Mutating a minibinder against a bacterial DsrE family protein

The target was a bacterial protein of the DsrE family, or possibly one domain of it.

Target sequence: MKKVAVVVRDPGRQYEALRSALGCLLEDHQVSYVVLHEEIKPDEAFSDNLGFLEEMEGRRYSNNPANAEKYDFTLLGLPEIGELLREQEIIIPF

Starting 76-residue minibinder: MEIKDVVYEDGIFTFTLEDGSKLIIDKKNKEVKGSDLSGVNKHVAKFVIYDALKEVIEDKEETIKNAKEIADLIYN

Computed backbone of the complex, before any changes:
């Protein structure tokens, strides 16, 4: 088991990043899905995969308050995200 | 990468990708044929394969095991 963060700043890659995080959870890693800046725009597939993330005990963080308010992300500012990333063994950027 | 369909017969998984190409996995002989996934992140591929395999494998733990094994074969 390793601590893995999947960090996405390109809004066009948010879904691909989520699938990468889910793939890491299949390897029994501790996974944080971190969405920077942009609000997600989930369709049904995206929403289902967020459900899988929660079911597999993945964590979701964003510095955008809308993601926290609408989609149950934990709100972290950029300094707190920086501290989170310092704790990770693997960081996968998107 | 999207998978439209999966068939499992005689120890061989045949995945049909969204573009119509085939990815063929022979688990017994550890052979991979067909579509090239070199530009696809291994973890993305593993999850996409897992999600497809749920349609042909009932047991969740076995589905996960197969997805991991197939991803390992593809990505050596």
């Amino acid at each position: 088991m390793k601590k893995v963060a999947v960090v996405v700043r390109d809004p066009g890659r948010q879904y691909e990043a989520l699938r990468s995080a889910l793939g890491c959870l299949l390897e029994d890693h501790q996974v944080s899905y971190v969405v920077l800046h942009e609000e997600i725009k989930p369709d049904e597939a995206f929403s289902d995969n967020l459900g899988f993330l929660e079911e597999m005990e993945g964590r979701r963080y964003s510095n955008n308050p809308a993601n926290a308010e609408k989609y149950d992300f934990t709100l972290l500012g950029l300094p707190e995200i920086g501290e989170l990333l310092r704790e990770q063994e693997i960081i996968i950027p998107f | 990468m999207e998978i439209k369909d999966v068939v499992y017969e005689d120890g061989i998984f045949t995945f049909t990708l969204e573009d119509g190409s085939k990815l063929i996995i022979d688990k017994k002989n550890k052979e991979v044929k067909g579509s090239d996934l070199s530009g696809v992140n291994k973890h993305v591929a593993k999850f996409v394969i897992y999600d497809a395999l749920k349609e042909v494998i009932e047991d969740k733990e076995e589905t996960i095991k197969n997805a991991k094994e197939i991803a390992d074969l593809i990505y050596n």

The site centred on a helical stretch of the target, where Leu22, Gly23 and Leu26 lay between the charged Arg19 and Glu27, with Phe52 and Glu55 nearby. All structures and outcomes here are a model's predictions, plausible but never measured.

Each variant was built on and compared with the template, meaning the best design so far. Mutated residues always belong to the binder, and the residues they touch belong to the target.

1. Lysine 46 to leucine and lysine 68 to arginine. Lys46, in the first helix, touched Gly23 and Leu26, hydrogen-bonded to the Gly23 backbone and formed a salt bridge with Glu27. Lys68, in the second helix, touched Glu27. Predicted affinity was higher, and this became the template. Leu46 kept all three neighbours without the polar bonds, while Arg68 hydrogen-bonded to the Leu26 backbone. Nonpolar packing and arginine's reach may both have helped.

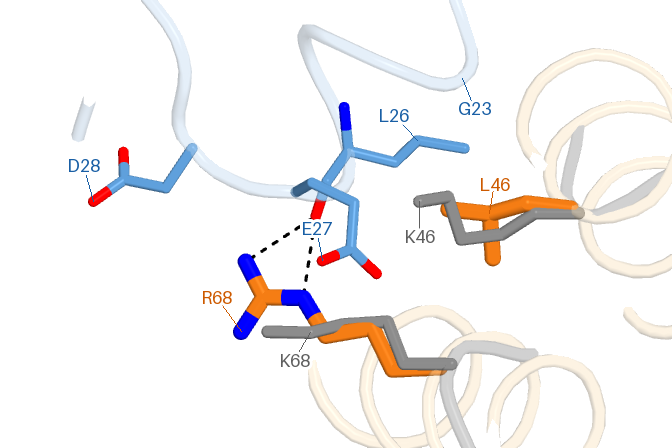
Lysine 46 to leucine and lysine 68 to arginine near target Gly23, Leu26 and Glu27, with old side chains gray, new ones orange and target residues blue. Only one of the repeated predictions is pictured each time, with dashes for its possible hydrogen bonds; the text counts only contacts that most of the models share.

2. Histidine 43 to aspartate and valine 44 to methionine, both in the first helix. His43 lay against Ser20, Gly23 and Cys24, and Val44 against Arg19 and Ser20. The variant underperformed badly in silico, and no reliable binding mode emerged. Burying a carboxylate or crowding the target helix could have been responsible.

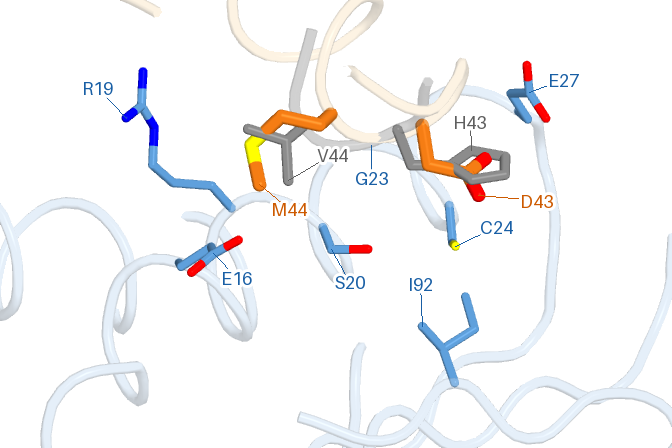
Histidine 43 to aspartate and valine 44 to methionine near target Arg19, Ser20 and Cys24.

3. Glutamate 2 to arginine and leucine 46 to alanine. Glu2, in the N-terminal loop, paired with Arg19, and Leu46 covered Gly23, Leu26 and Glu27. Predicted affinity was much lower, with the binder's placement uncertain. Arg2 would presumably repel Arg19, and alanine would cover less surface.

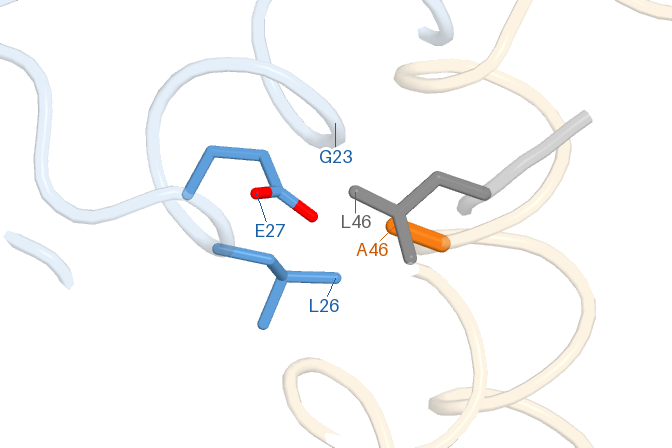
Leucine 46 to alanine near target Gly23, Leu26 and Glu27.

4. Leucine 46 to isoleucine and phenylalanine 47 to leucine. Beside Leu46 and its patch around Gly23, Phe47 spanned Arg19, Leu22, Leu26, Asn49 and Phe52. This pair underperformed in silico. Ile46 lost Gly23 and Leu47 missed Asn49 and Phe52, suggesting a poorer fit despite similarly nonpolar chemistry.

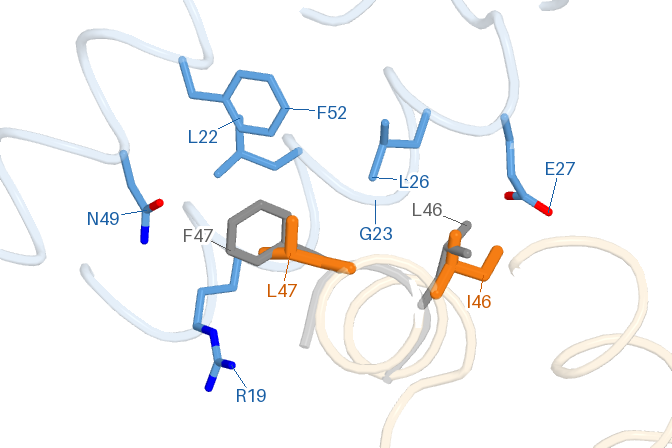
Leucine 46 to isoleucine and phenylalanine 47 to leucine near target Gly23, Leu26 and Phe52.

5. Asparagine 41 to glutamate and histidine 43 to tyrosine. Asn41, in a loop, only grazed Ser20, while His43 touched Ser20, Gly23 and Cys24. Predicted affinity was much higher, giving a new template. Glu41 hydrogen-bonded to Ser20 and reached the strand residues Ile92 and Phe94. Tyr43 kept histidine's contacts and added Glu27 and Ile92. The wider footprint probably outweighed the loss of a salt bridge between binder Lys60 and target Glu55.

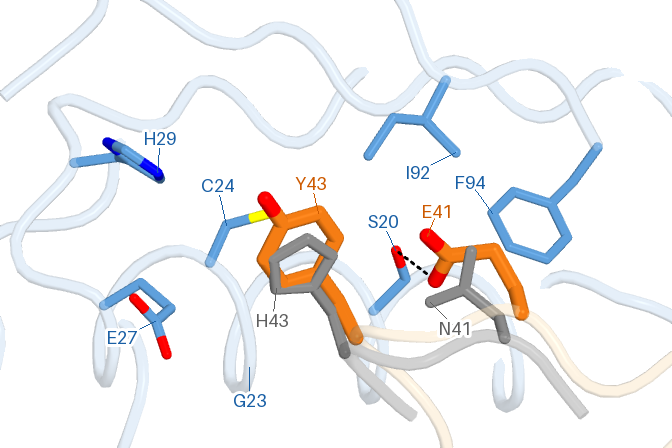
Asparagine 41 to glutamate and histidine 43 to tyrosine near target Ser20, Ile92 and Phe94.

6. Methionine 1 to histidine and tyrosine 43 to phenylalanine. Met1 made a backbone hydrogen bond to Arg19, and Tyr43 stretched from Ser20 to Ile92. In silico, the variant underperformed by a wide margin. Phe43 kept the same neighbours, but His1 had no lasting contact, and binder Glu41 slipped off Ile92 and Phe94. Either the altered terminus or the missing hydroxyl might have mattered.

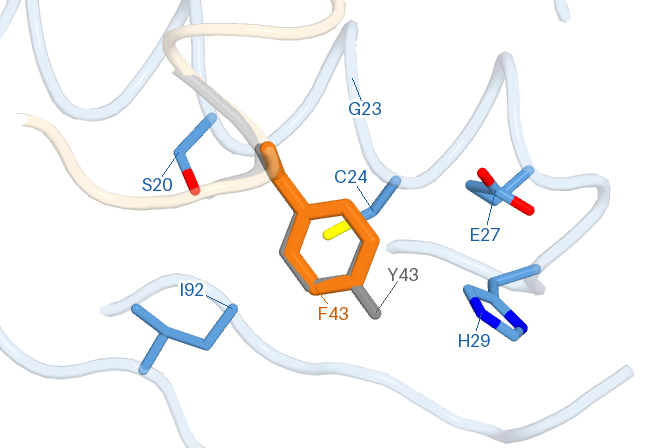
Tyrosine 43 to phenylalanine near target Ser20, Cys24 and Ile92.

7. Leucine 37 to isoleucine, in a loop, and lysine 60 to arginine, in the second helix. Neither old residue touched the target consistently in this template. The variant outperformed it in silico and took its place. Ile37 remained off the interface, whereas Arg60 restored the Glu55 salt bridge. That bridge was the likelier cause, though the mutations were not tested separately.

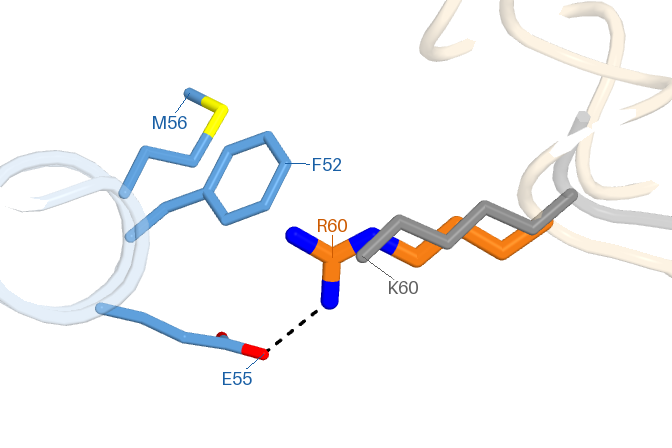
Lysine 60 to arginine near target Phe52 and Glu55.

8. Leucine 46 to tryptophan and arginine 68 to tyrosine. Leu46 now touched Gly23 and Glu27, while Arg68 bonded to the Leu26 backbone and leaned on Glu27. Predicted affinity was far lower, and the model could not place the binder confidently. Tryptophan may have been too bulky, and tyrosine removed a positive charge beside Glu27.

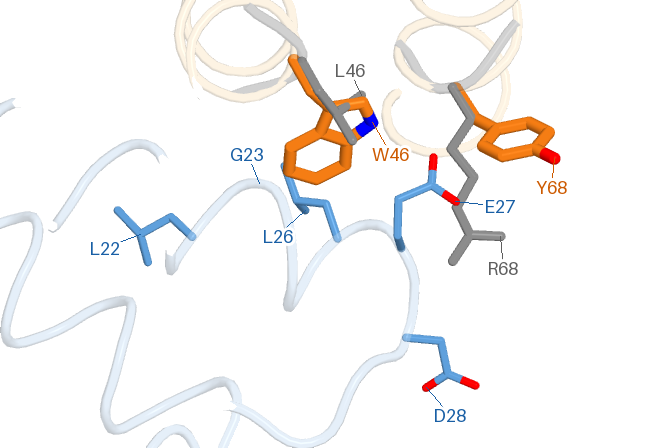
Leucine 46 to tryptophan and arginine 68 to tyrosine near target Gly23 and Glu27, with the variant laid onto the template's pose.

9. Tyrosine 50 to leucine and arginine 68 to tyrosine. Tyr50, in the first helix, rested on Leu26 and Phe52, and Arg68 engaged Leu26 and Glu27. This combination underperformed heavily in silico. Tyr68 kept arginine's contacts, but Leu50 lost Phe52, and binder Arg60 and Ile64 both disengaged. Losing the ring at 50 may have loosened this side of the interface.

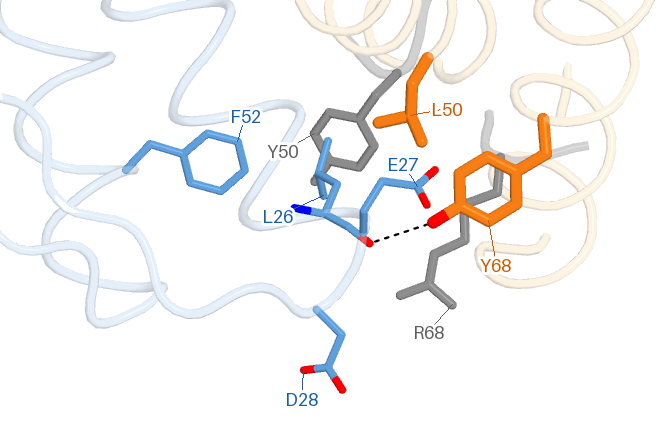
Tyrosine 50 to leucine and arginine 68 to tyrosine near target Leu26, Glu27 and Phe52.

10. Glutamate 2 to leucine and arginine 68 to tyrosine. Glu2 supplied the Arg19 salt bridge, and Arg68 sat against Leu26 and Glu27. Predicted affinity was much lower. Leu2 hardly reached Arg19, although Tyr68 hydrogen-bonded to the backbones of both Leu26 and Glu27. Extra contacts apparently could not replace complementary charge at one or both positions.

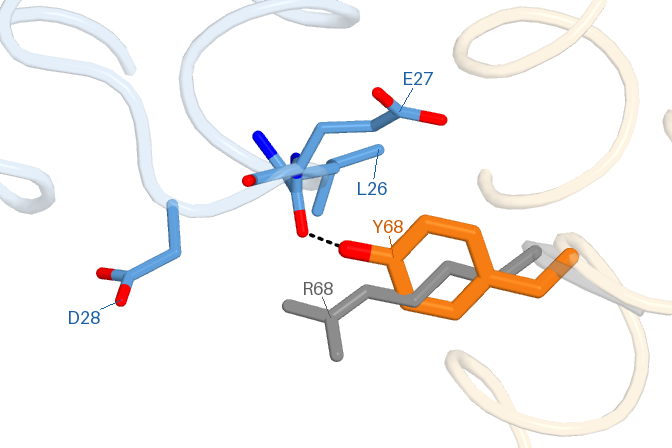
Arginine 68 to tyrosine near target Leu26, Glu27 and Asp28.

11. Glutamate 41 to leucine and leucine 46 to methionine. Glu41 hydrogen-bonded to Ser20, and Leu46 touched Gly23 and Glu27. The result was a far lower predicted affinity. Met46 kept those neighbours and added Leu26, while Leu41 touched only Phe94. Leucine's side chain cannot hydrogen-bond, so the lost Ser20 bond was a plausible cause.

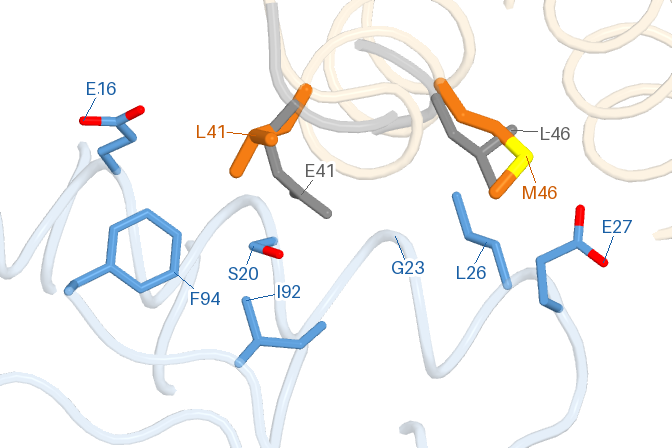
Glutamate 41 to leucine and leucine 46 to methionine near target Ser20, Gly23 and Phe94.

12. Leucine 46 to serine and phenylalanine 47 to methionine. Together, the old residues covered the target from Arg19 to Glu27, with Phe47 also reaching Asn49 and Phe52. The variant underperformed severely in silico. Ser46 hydrogen-bonded to Glu27 but left Gly23, and Met47 missed Asn49 and Phe52. Binder Met1, Glu2 and Glu41 lost their polar bonds as new contacts formed elsewhere, suggesting that the interface had shifted.

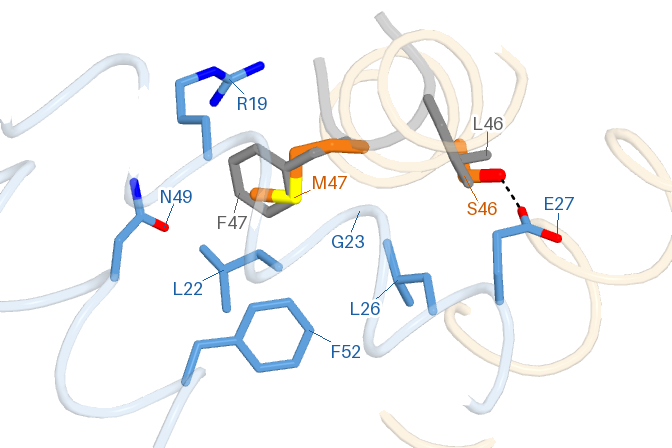
Leucine 46 to serine and phenylalanine 47 to methionine near target Gly23, Glu27 and Phe52.

13. Tyrosine 43 to tryptophan and phenylalanine 47 to alanine. Tyr43 covered the surface around Gly23 and Cys24, and Phe47 that around Leu22 and Phe52. Predicted affinity was much lower, without a dependable complex. Alanine probably left a cavity, and tryptophan may not have fitted.

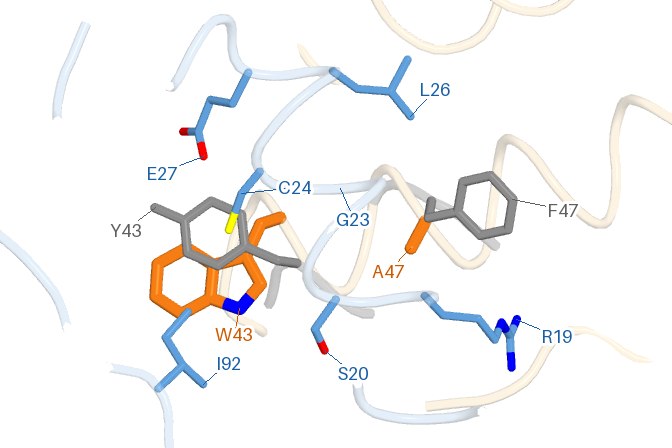
Tyrosine 43 to tryptophan and phenylalanine 47 to alanine near target Arg19, Gly23 and Cys24.

14. Phenylalanine 47 to histidine and arginine 68 to asparagine. Phe47 occupied the patch by Leu22 and Phe52, and Arg68 reached the Leu26 backbone. This variant greatly underperformed in silico, with no trustworthy placement. Histidine was perhaps too polar for that patch, and asparagine too short.

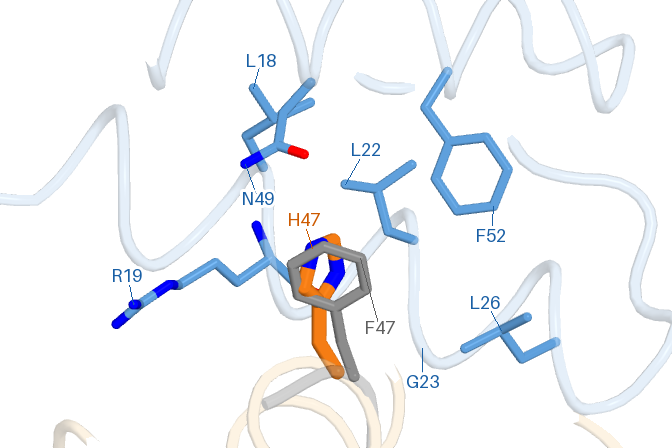
Phenylalanine 47 to histidine near target Leu22, Leu26 and Phe52, with the variant laid onto the template's pose.

15. Leucine 46 to isoleucine and isoleucine 64 to tryptophan. Leu46 met Gly23 and Glu27, and Ile64, in the second helix, met Leu26. Predicted affinity came out far lower. Trp64 still touched Leu26, and Ile46 again lost Gly23, perhaps because it branches nearer the backbone. Binder Arg68 even gained a Glu27 salt bridge, so the contacts did not explain so large a drop.

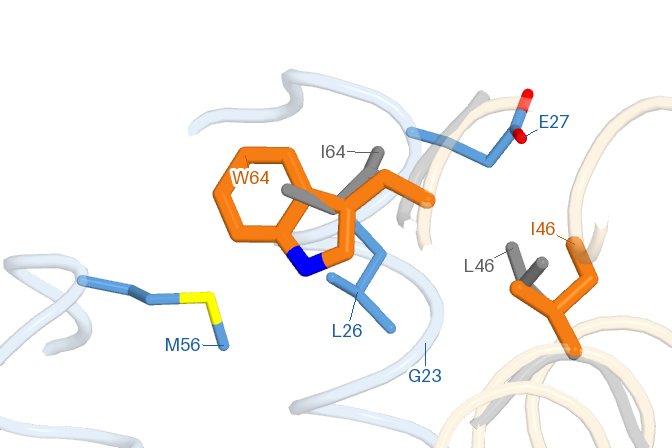
Leucine 46 to isoleucine and isoleucine 64 to tryptophan near target Gly23, Leu26 and Glu27.

16. Tyrosine 50 to phenylalanine and isoleucine 64 to valine. Both old residues touched Leu26, and Tyr50 also touched Phe52. Predicted affinity was essentially unchanged, so the template stayed. Phe50 kept both contacts, while Val64 merely brushed Leu26. The hydroxyl at 50 and close packing at 64 both seemed dispensable.

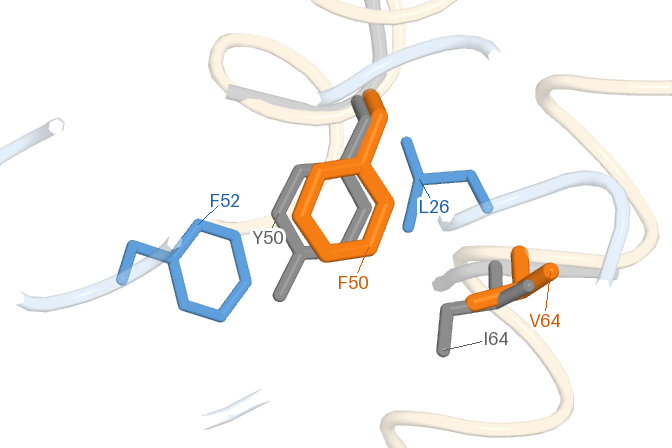
Tyrosine 50 to phenylalanine and isoleucine 64 to valine near target Leu26 and Phe52.

17. Phenylalanine 47 to leucine and arginine 68 to asparagine. Phe47 spanned the patch from Arg19 to Phe52, and Arg68 held Leu26 and Glu27. The pair underperformed sharply in silico. The binder adopted a different pose, with Leu47 against Arg9 and Pro93, and Asn68 touching Ile90 and bonding to the Ile91 backbone. Shortening both side chains probably undermined the original fit.

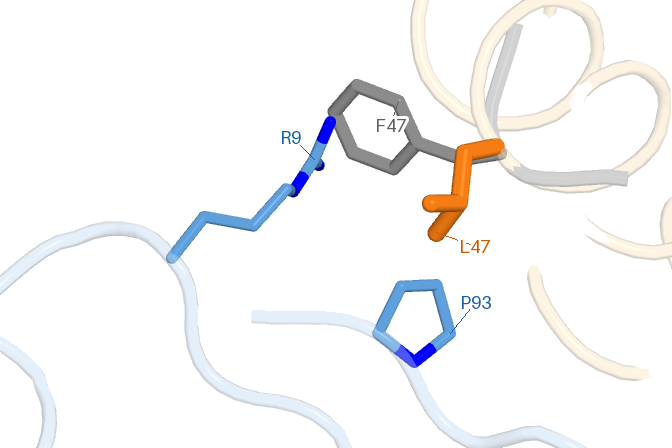
Phenylalanine 47 to leucine near target Arg9 and Pro93, with the old binder laid onto the new pose.

Variant 7 was the best overall, with a confidently modelled interface and much higher predicted affinity than the start. It carried Ile37, Glu41, Tyr43, Leu46, Arg60 and Arg68.

Final sequence: MEIKDVVYEDGIFTFTLEDGSKLIIDKKNKEVKGSDISGVEKYVALFVIYDALKEVIEDREETIKNAREIADLIYN

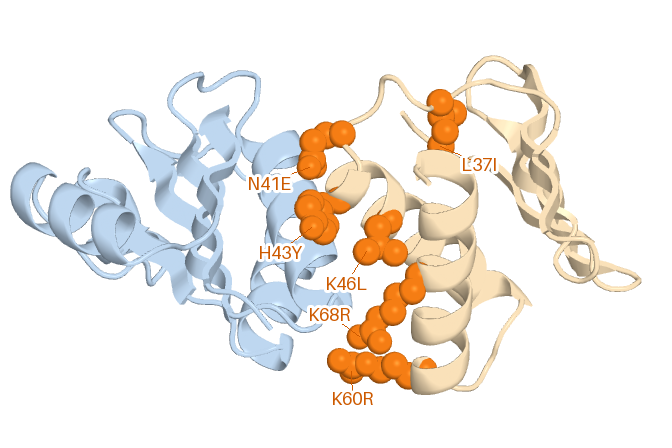
The final complex, with the target pale blue, the binder pale orange and the side chains that differ from the start as orange spheres.

Because mutations came in pairs, individual preferences remain inferences. At the centre, the predictions favor a close-fitting first helix on the binder: Tyr43 over target Gly23 and Cys24, Leu46 beside it, Phe47 reaching Leu22 and Phe52, and tyrosine or phenylalanine at 50 against Leu26 and Phe52. Around that, they favor polar partners: Glu2 for target Arg19, Glu41 for Ser20, Arg60 for Glu55, and Arg68 for the Leu26 backbone beside Glu27. Isoleucine or valine appeared sufficient at 64.

The predictions argue against smaller or more polar residues at 47, tryptophan at 43, 46 or 64, and removing the charges at 2, 41 or 68. Even conservative replacements for Leu46 appeared only in variants with lower predicted affinity.